# Changes to a Nanobody Against a GIY-YIG Domain-Containing Protein from Archaeoglobales

## The site and the starting nanobody

An exposed valine near the start of a helix is the most distinctive feature of this site: a greasy patch bordered by charged residues. It belongs to a GIY-YIG domain-containing protein from Archaeoglobales, and the binder is a nanobody. All structures and outcomes here are computed by a prediction model, not measured, and may not reflect real binding.

Residues are numbered sequentially along each chain shown.

Target: MVKGRSYILVLKLDRESIVEVGALGKIVFKPGYYLYVGSAKVGVSRICRHFRREKKLKWHIDYLSVVAEPLHAYLFHREECDVAAMLAERFECIPRFGCSDCLCRSHLFYSAKLPTFHAPILRPEDCR

Starting nanobody: EVQLVESGGGLVQAGGSLRLSCVASGITYDLFFMAWYRQPPGNERDWVATIINGRTYYADSVKGRFTVSRDNAKNTLYLQMNSLEPEDTATYYCWDFDNVIWGQGTLVTVSS

Backbone model:
């Protein structure tokens, strides 16, 4: 059954950073790549927001993207939590990140190397 | 209501070519993000190719053999498939990301 629209946003963090992520408190982020799972229920424009540097800090991912560079996103015709479960099979998670309204353990994952996925890709240049 | 109708599938020998069409109807020309997927017998739908705002992207297994294009005047998405292999046998679907809609699919069978 195909429901929902979701994405994996890939971010690169060049240096270890301590980031205060709302109620989660201070989290130490090691250098590498981060995989954020989000919902695209309003379409591609939601994803394109992440590529712009000027934005309000509203969601957990907004705090991380102050220090980490968003590279691109992979798009899925699956529910957000199904994509998060897929990532949990391959990658270490940052617990409780981005999942206040679901039973998932996390929507943010870590990889030391740039991951790739067999899925449609959206790059910053596609947002114009 | 947006509807997608795929056509152009059929039986073809390995090494052959086919051109698939996906005709969109409804409130549709700003089909910003469209993709081709395929579903091999007994398997899940698998991504093949994407067109976003004029840029094209391909799965590794089809890169160099398949070309996606769009005719805006006809609201039609195309998939040109060359050098077909038996592993390309599948039902092919087009998909519109922003309207979250699939077509009914068109069957491609590649015989050796």
């Amino acid at each position: 059954m195909v429901k929902g629209r979701s994405y994996i946003l890939v971010l690169k963090l060049d240096r270890e950073s301590i980031v205060e992520v709302g109620a989660l408190g201070k989290i130490v982020f090691k250098p590498g790549y981060y995989l954020y799972v989000g919902s695209a229920k309003v379409g591609v424009s939601r994803i394109c927001r992440h590529f712009r540097r000027e934005k309000k800090l509203k969601w957990h991912i907004d705090y991380l993207s102050v220090v980490a560079e968003p590279l691109h996103a992979y798009l899925f015709h699956r529910e957000e939590c199904d994509v998060a479960a897929m990532l949990a099979e391959r990658f270490e998670c940052i617990p409780r990140f981005g999942c206040s309204d679901c039973l998932c353990r996390s929507h943010l994952f870590y990889s030391a190397k740039l991951p790739t996925f067999h899925a449609p890709i959206l790059r910053p240049e596609d947002c114009r | 209501e947006v509807q997608l109708v795929e056509s152009g599938g059929g039986l073809v020998q390995a090494g052959g070519s086919l051109r698939l069409s996906c005709v969109a109807s409804g409130i549709t020309y700003d089909l910003f993000f469209m993709a081709w997927y395929r579903q091999p017998p007994g398997n899940e739908r698998d991504w093949v190719a994407t067109i976003i705002n004029g840029r094209t992207y391909y799965a590794d297994s089809v890169k160099g053999r398949f070309t996606v294009s769009r005719d805006n005047a006809k609201n039609t998405l195309y998939l040109q498939m060359n050098s077909l292999e038996p592993e390309d046998t599948a039902t092919y679907y087009c998909w519109d990301f922003d309207n979250v809609i699939w077509g009914q699919g068109t069957l491609v069978t590649v015989s050796s």

The valine is target Val44. Binder Phe33 (CDR1) and Phe97 (CDR3) both pack against it and against target Leu75. Around this patch, binder Asp98 hydrogen-bonds to the backbone of Val44, binder Arg55 forms a salt bridge with target Asp126, and binder Tyr57 reaches target Ile121, Arg123 and Asp126. Framework residues Tyr37, Asp46 and Trp47 cover target His77, His118 and Pro120. This nanobody is the first baseline, and each variant below is compared with the best design so far.

## V100N

Val100, in CDR3, lies against target Arg5. The change replaces its greasy side chain with a polar amide. Per the model, binding after V100N moves plainly upward relative to the baseline. Asn100 keeps its place against Arg5 and adds a hydrogen bond to the backbone of target Lys3. An amide probably suits this polar edge better than valine. Elsewhere, binder Asp30 gains a salt bridge with target Arg128. V100N is carried forward.

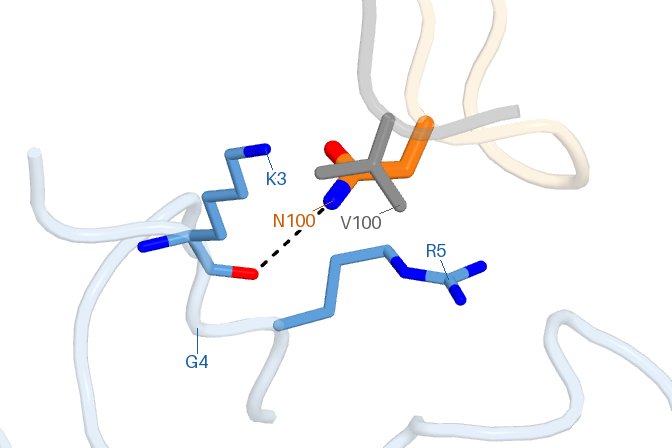
Close-up of V100N, with the old side chain in gray, the new one in orange, and target Lys3, Gly4 and Arg5 in blue. Throughout, dashed lines are the polar contacts of just the one model drawn; the text follows the consensus of the predictions, so the two can differ.

## I52R

Ile52, in CDR2, packs on target Leu122 and Asp126. The change puts a long, positively charged side chain there. Variant I52R behaves as a badly compromised binder in the prediction, and the baseline stands. Arg52 still touches Leu122, reaches Val44 and hydrogen-bonds to the backbone of Asp126, but the Asp30–Arg128 salt bridge disappears. A likely reason is the cost of setting a charge against greasy Leu122 and Val44.

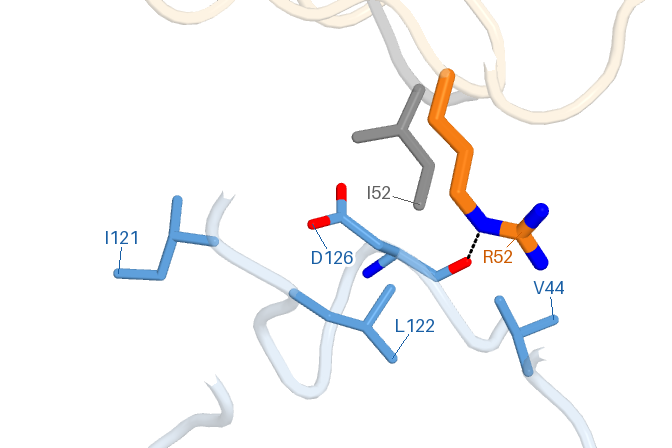
Close-up of I52R beside target Val44, Ile121, Leu122 and Asp126.

## F97H

Phe97, in CDR3, packs on target Arg5, Gly43, Val44 and Leu75, while its backbone hydrogen-bonds to Arg5. Histidine is smaller and more polar. The predicted binding call for F97H against the target is a large loss, and the change is dropped. The backbone bond survives, but the side chain now packs only on Gly43. Histidine probably fills the greasy patch less well than phenylalanine.

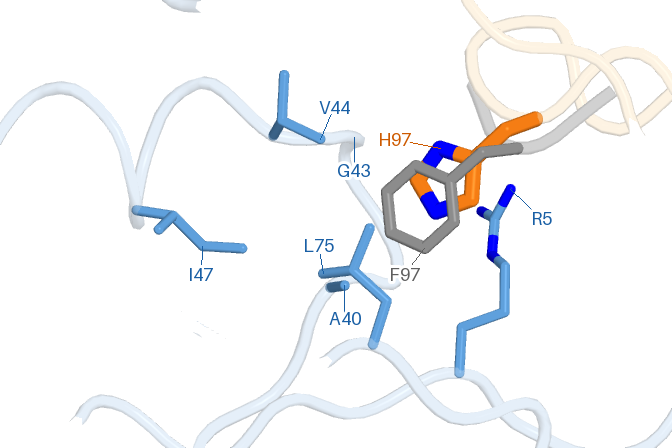
Close-up of F97H among target Arg5, Ala40, Gly43, Val44, Ile47 and Leu75.

## D98M

Asp98 makes two hydrogen bonds: one from its backbone to target Arg5, the other from its side chain to the backbone of target Val44. Methionine is greasy and cannot replace the second. Computed scoring of D98M places it plainly below the baseline, which is kept. Met98 retains the backbone bond and packs on Val44, but the side-chain bond is gone, as is the Asp30–Arg128 salt bridge. The lost polar contact probably outweighs the added greasy one.

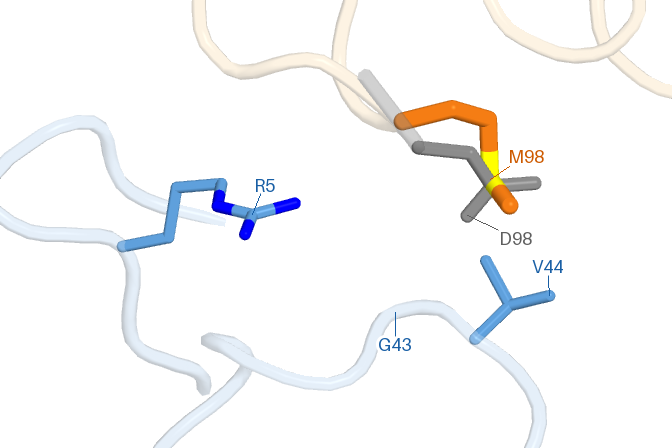
Close-up of D98M beside target Arg5, Gly43 and Val44.

## F97E

The same Phe97, still packed on Arg5, Gly43, Val44 and Leu75, is now exchanged for a negatively charged glutamate. Per the model, binding after F97E moves far downward relative to the baseline, so phenylalanine stays. The prediction does not settle on a reliable placement for Glu97. An acid is likely to be a poor substitute for an aromatic ring beside Val44 and Leu75, even with Arg5 nearby.

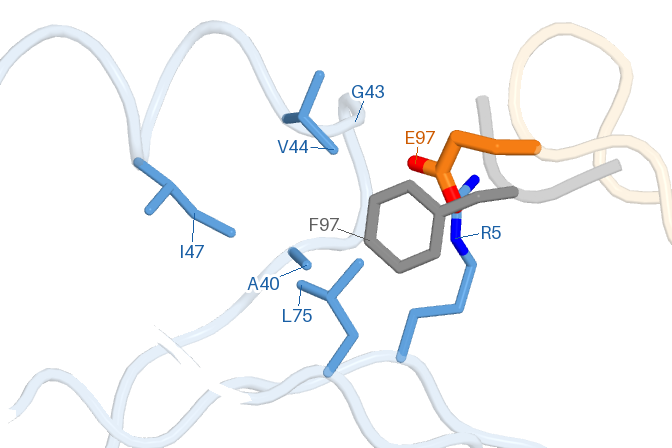
Close-up of F97E among target Arg5, Ala40, Gly43, Val44, Ile47 and Leu75.

## T50L

Thr50, in CDR2, packs on target Pro120. Leucine is larger and fully greasy. Variant T50L behaves as a much weaker binder in the prediction, and the change is not kept. Leu50 still packs on Pro120, but Phe33 loses Pro120, Tyr57 loses Ile121 and Asn100 loses its bond to Lys3. The extra bulk may disturb these neighbors, although the contact at position 50 itself does not show why.

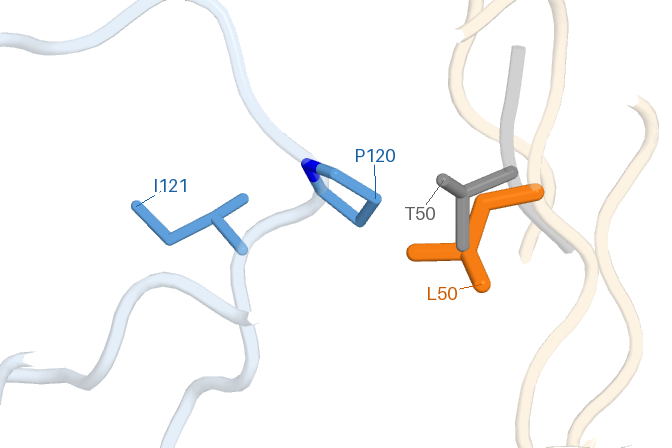
Close-up of T50L beside target Pro120 and Ile121.

## N100F

Asn100, carried in the baseline, hydrogen-bonds to the backbone of Lys3 and packs on Arg5. Phenylalanine trades that polar group for a large ring. The predicted binding call for N100F against the target is a large loss, leaving Asn100 in place. Phe100 covers more of the target, touching Arg5, Lys41, Val42 and Gly43, yet the Lys3 bond is lost and Phe33 and Thr50 both leave Pro120. The ring's size and lack of polarity probably count against it here.

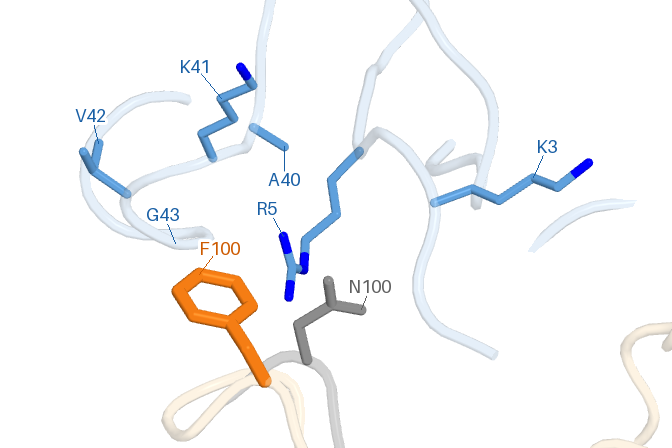
Close-up of N100F among target Lys3, Arg5, Ala40, Lys41, Val42 and Gly43.

## D30H + F33I + F97H

Three residues change together. Asp30 forms the salt bridge with Arg128, Phe33 packs on Val44, Leu75 and Pro120, and Phe97 fills the patch around Val44 and Leu75. Computed scoring of the combination places it far below the baseline, and none of the three is kept. His30 finds no steady partner, Ile33 loses Pro120, and His97 keeps its backbone bond to Arg5 but packs only on Leu75. Reduced aromatic cover is a plausible cause. F97H is also unfavorable alone, but the shares of D30H and F33I cannot be separated.

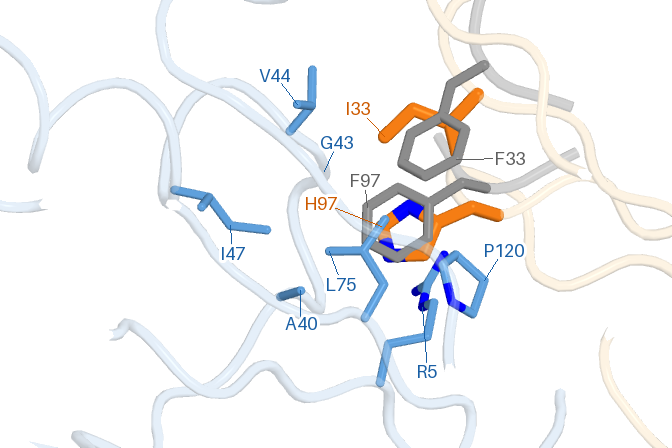
Close-up of F97H and F33I among target Arg5, Ala40, Gly43, Val44, Ile47, Leu75 and Pro120.

## N100T

Asn100 again starts with its hydrogen bond to the backbone of Lys3 and its packing on Arg5. Threonine is polar too, but shorter and without the amide. Per the model, binding after N100T moves plainly downward relative to the baseline, which is unchanged. Thr100 packs on target Val2 and Arg5 without recovering the Lys3 bond, and the Asp30–Arg128 salt bridge is also lost. The missing amide is a reasonable explanation.

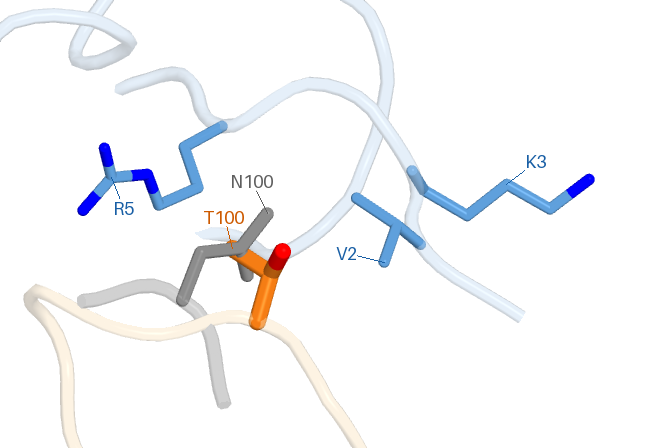
Close-up of N100T beside target Val2, Lys3 and Arg5.

## D98I

Asp98 still bonds to Arg5 through its backbone and to the backbone of Val44 through its side chain. Isoleucine offers only a greasy, branched side chain. Variant D98I behaves as a plainly weaker binder in the prediction, and Asp98 remains. Only the backbone bond to Arg5 persists. As with methionine, the likely problem is a side chain that cannot hydrogen-bond to Val44.

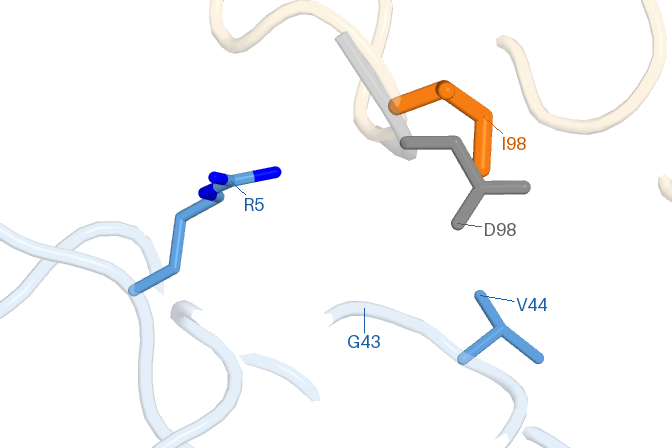
Close-up of D98I beside target Arg5, Gly43 and Val44.

## Y57Q

Tyr57, in CDR2, packs on Ile121 and Arg123 and hydrogen-bonds to Asp126. Glutamine replaces the ring with a flexible amide. The predicted binding call for Y57Q against the target is a plain gain, and the change joins the baseline. Gln57 packs on Ile121 and hydrogen-bonds to its backbone, giving up Arg123 and Asp126. The amide's polar bond may repay the lost ring, even though Arg55 now sits near the like charge of Arg123.

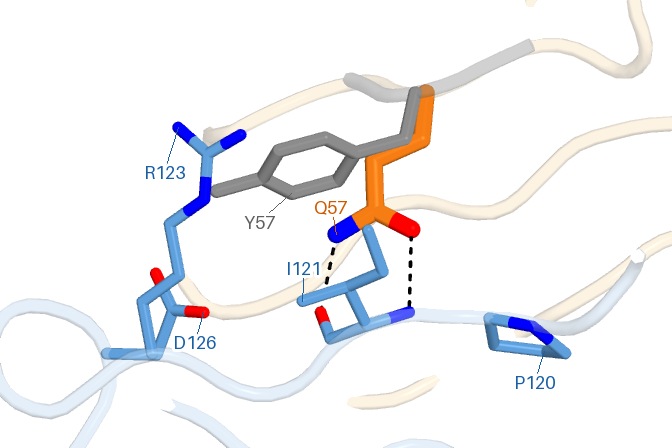
Close-up of Y57Q among target Pro120, Ile121, Arg123 and Asp126.

## L31K + F32Y + D98N

Leu31 has no steady contact, Phe32 packs on Val44 and Arg128, and Asp98 holds its two hydrogen bonds. The changes add a positive charge, add a hydroxyl and remove a negative charge, respectively. Computed scoring of the combination places it plainly above the baseline, and all three are carried forward. Lys31 lies loosely near Asp126, Cys127 and Arg128, Tyr32 has no steady contact, and Asn98 preserves both bonds. Gln57 also gains a hydrogen bond to the backbone of target Ala119. Lysine's attraction to Asp126 may help, but the three effects cannot be separated.

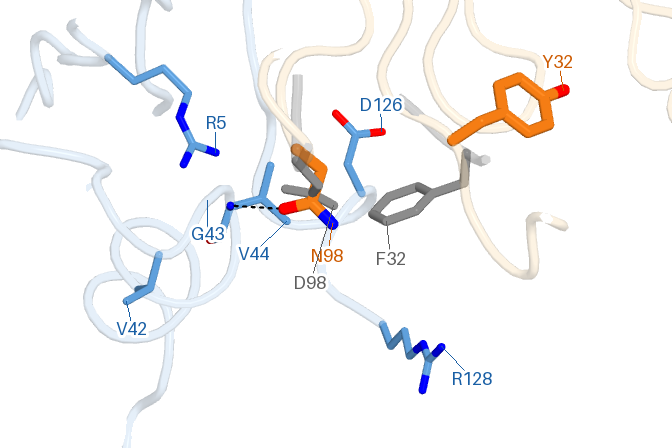
Close-up of D98N and F32Y among target Arg5, Val42, Gly43, Val44, Asp126 and Arg128.

## K31D + N98D + N99R

Lys31 lies loosely near Asp126, Asn98 holds its bonds to Arg5 and Val44, and neighboring Asn99 grazes Arg5. Per the model, binding after the combined change moves plainly downward relative to the baseline, and nothing is kept. Asp31 has no steady contact, Asp98 reproduces the contacts of Asn98, and Arg99 still only grazes Arg5. Gln57 loses its Ala119 bond. Like charges, Asp31 near Asp126 and Arg99 near Arg5, may contribute, though no single change can be blamed.

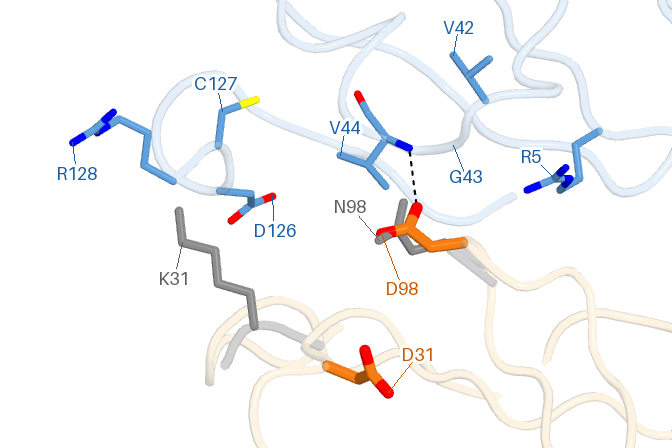
Close-up of N98D and K31D among target Arg5, Val42, Gly43, Val44, Asp126, Cys127 and Arg128.

## K31E + Q57N + F97I

Here Lys31 loses its positive charge, Gln57 is shortened from its bonds to the backbones of Ala119 and Ile121, and Phe97 gives up its ring among Arg5, Ala40, Val44, Ile47 and Leu75. Variant K31E + Q57N + F97I behaves as a plainly compromised binder in the prediction, so the baseline holds. Glu31 only brushes Arg128, Asn57 makes slight contact with Ala119 and Ile121, and Ile97 packs on Leu75 alone, keeping its backbone bond to Arg5. Smaller side chains at 57 and 97 probably leave the surface less well covered, but the shares are unknown.

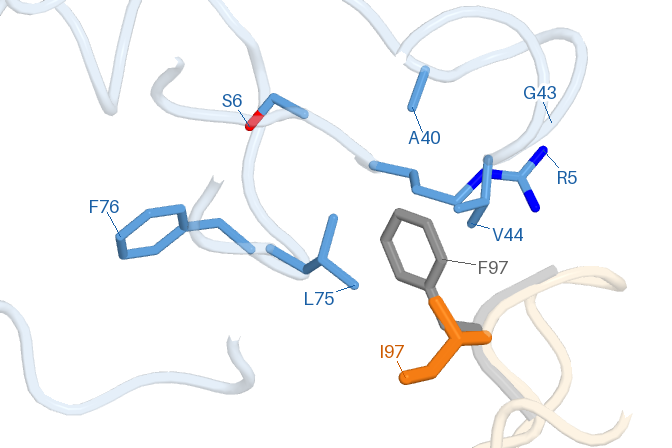
Close-up of F97I among target Arg5, Ser6, Ala40, Gly43, Val44, Leu75 and Phe76.

## F33L + I52L + N99K

Phe33 packs on Val44 and Leu122, Ile52 on Asp126, and Asn99 grazes Arg5. The predicted binding call for the combination against the target is a plain loss, and all three changes are dropped. Leu33 moves to Leu75, Leu52 stays on Asp126, and Lys99 touches Arg5 as lightly as before. Asp46 and Trp47 lose their hydrogen bonds to His118, and Gln57 loses Ala119. Losing the ring at 33 may matter, but this variant alone cannot show it.

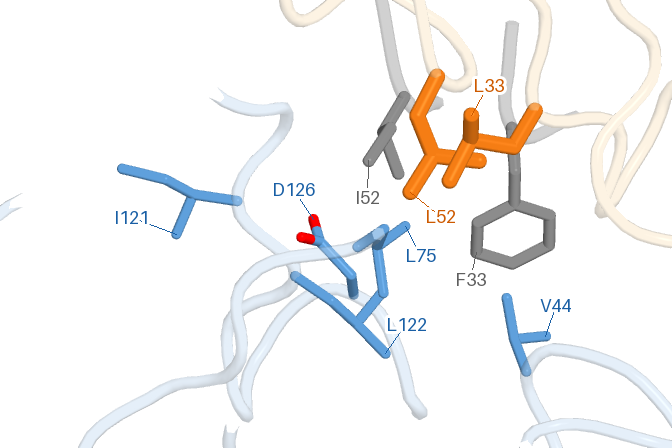
Close-up of F33L and I52L among target Val44, Leu75, Ile121, Leu122 and Asp126.

## I52L

Ile52, packed on Asp126, changes by itself to leucine, a greasy side chain of the same size but different branching. Computed scoring of I52L places it far below the baseline, which retains isoleucine. Leu52 still packs on Asp126, while Gln57 loses its bond to Ala119. The local contacts do not explain so large a drop; a preference for isoleucine's shape is only a possibility.

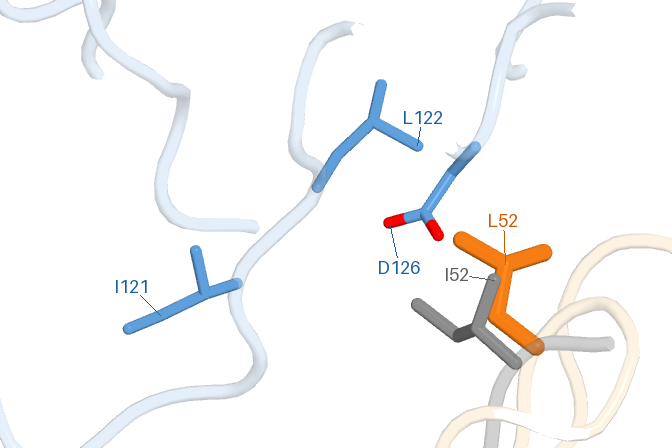
Close-up of I52L beside target Ile121, Leu122 and Asp126.

## N53Y

Asn53, in CDR2, makes only slight contact with Asp126. Tyrosine brings a much larger aromatic side chain. Per the model, binding after N53Y moves plainly downward relative to the baseline, and Asn53 stays. Tyr53 packs on Asp126, and Phe33 gains Leu75 and Pro120, but Gln57 loses both its Ala119 bond and its packing on Pro120. The bulky ring may gain local contact at its neighbor's expense.

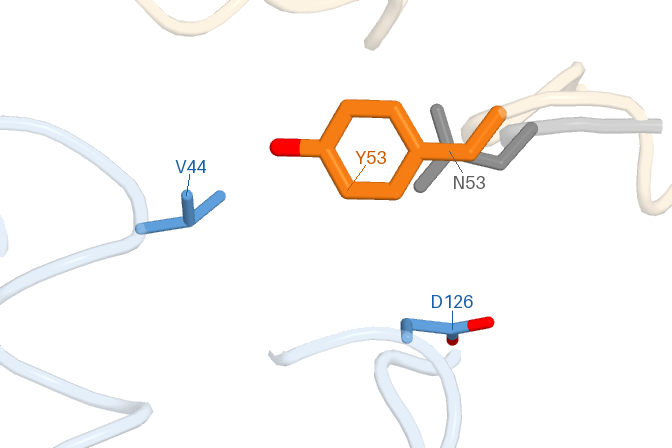
Close-up of N53Y beside target Val44 and Asp126.

## Q57S

Gln57 hydrogen-bonds to the backbones of Ala119 and Ile121 and packs on Pro120 and Ile121. Serine is polar but much shorter. Variant Q57S behaves as a plainly weaker binder in the prediction, and glutamine is retained. Ser57 only grazes Ile121, and both hydrogen bonds vanish. The side chain is probably too short to replace them.

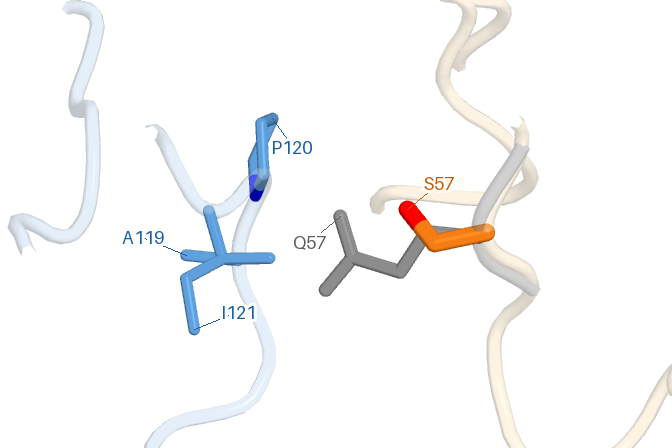
Close-up of Q57S beside target Ala119, Pro120 and Ile121.

## The overall best design

The best design carries V100N, Y57Q, L31K, F32Y and D98N, and its predicted binding is far stronger than that of the starting nanobody.

Final nanobody: EVQLVESGGGLVQAGGSLRLSCVASGITYDKYFMAWYRQPPGNERDWVATIINGRTQYADSVKGRFTVSRDNAKNTLYLQMNSLEPEDTATYYCWDFNNNIWGQGTLVTVSS

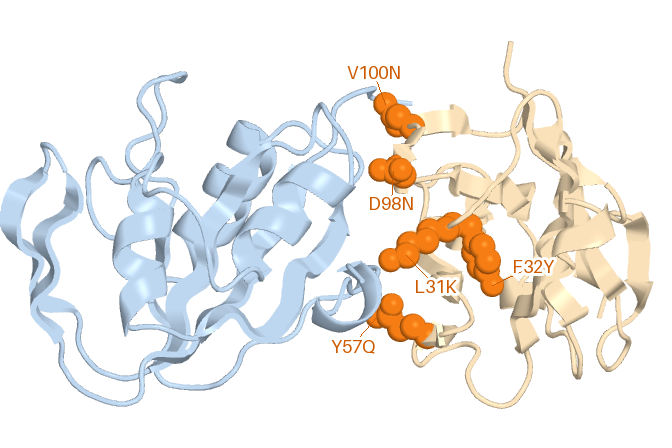
The whole final complex, with the target in pale blue, the binder in pale orange, and the side chains that differ from the start as orange spheres.

## What this target wants from a binder

The predictions favor an aromatic core over the greasy patch. Phenylalanine at 97 is the clearest case: histidine and glutamate each fare far worse alone, and isoleucine appears only in a losing combination. Phenylalanine at 33 also looks useful, but its replacements were never tested alone.

Around that core, the predictions favor side chains that hydrogen-bond to the target's backbone. Position 98 needs a short polar group that reaches Val44; aspartate and asparagine both do so, while methionine and isoleucine do not. Which of the two polar residues is better remains open. Position 57 favors glutamine over tyrosine and serine. Position 100 favors asparagine over valine, threonine and phenylalanine, although its Lys3 bond is not among the final design's predicted contacts.

CDR2 tolerates little change. Isoleucine at 52, threonine at 50 and asparagine at 53 each outperform the alternatives tried, even where those alternatives keep or gain contact. Lysine at 31 may suit nearby Asp126, but it was only tested alongside other changes. The framework contacts to His77, His118 and Pro120 were never varied directly, so keeping them is simply the cautious choice.

What to avoid, on these predictions, is a charge in the greasy patch, a greasy side chain where Val44's backbone offers a hydrogen bond, and added bulk at 50, 53 or 100. More contact alone is not a reliable guide.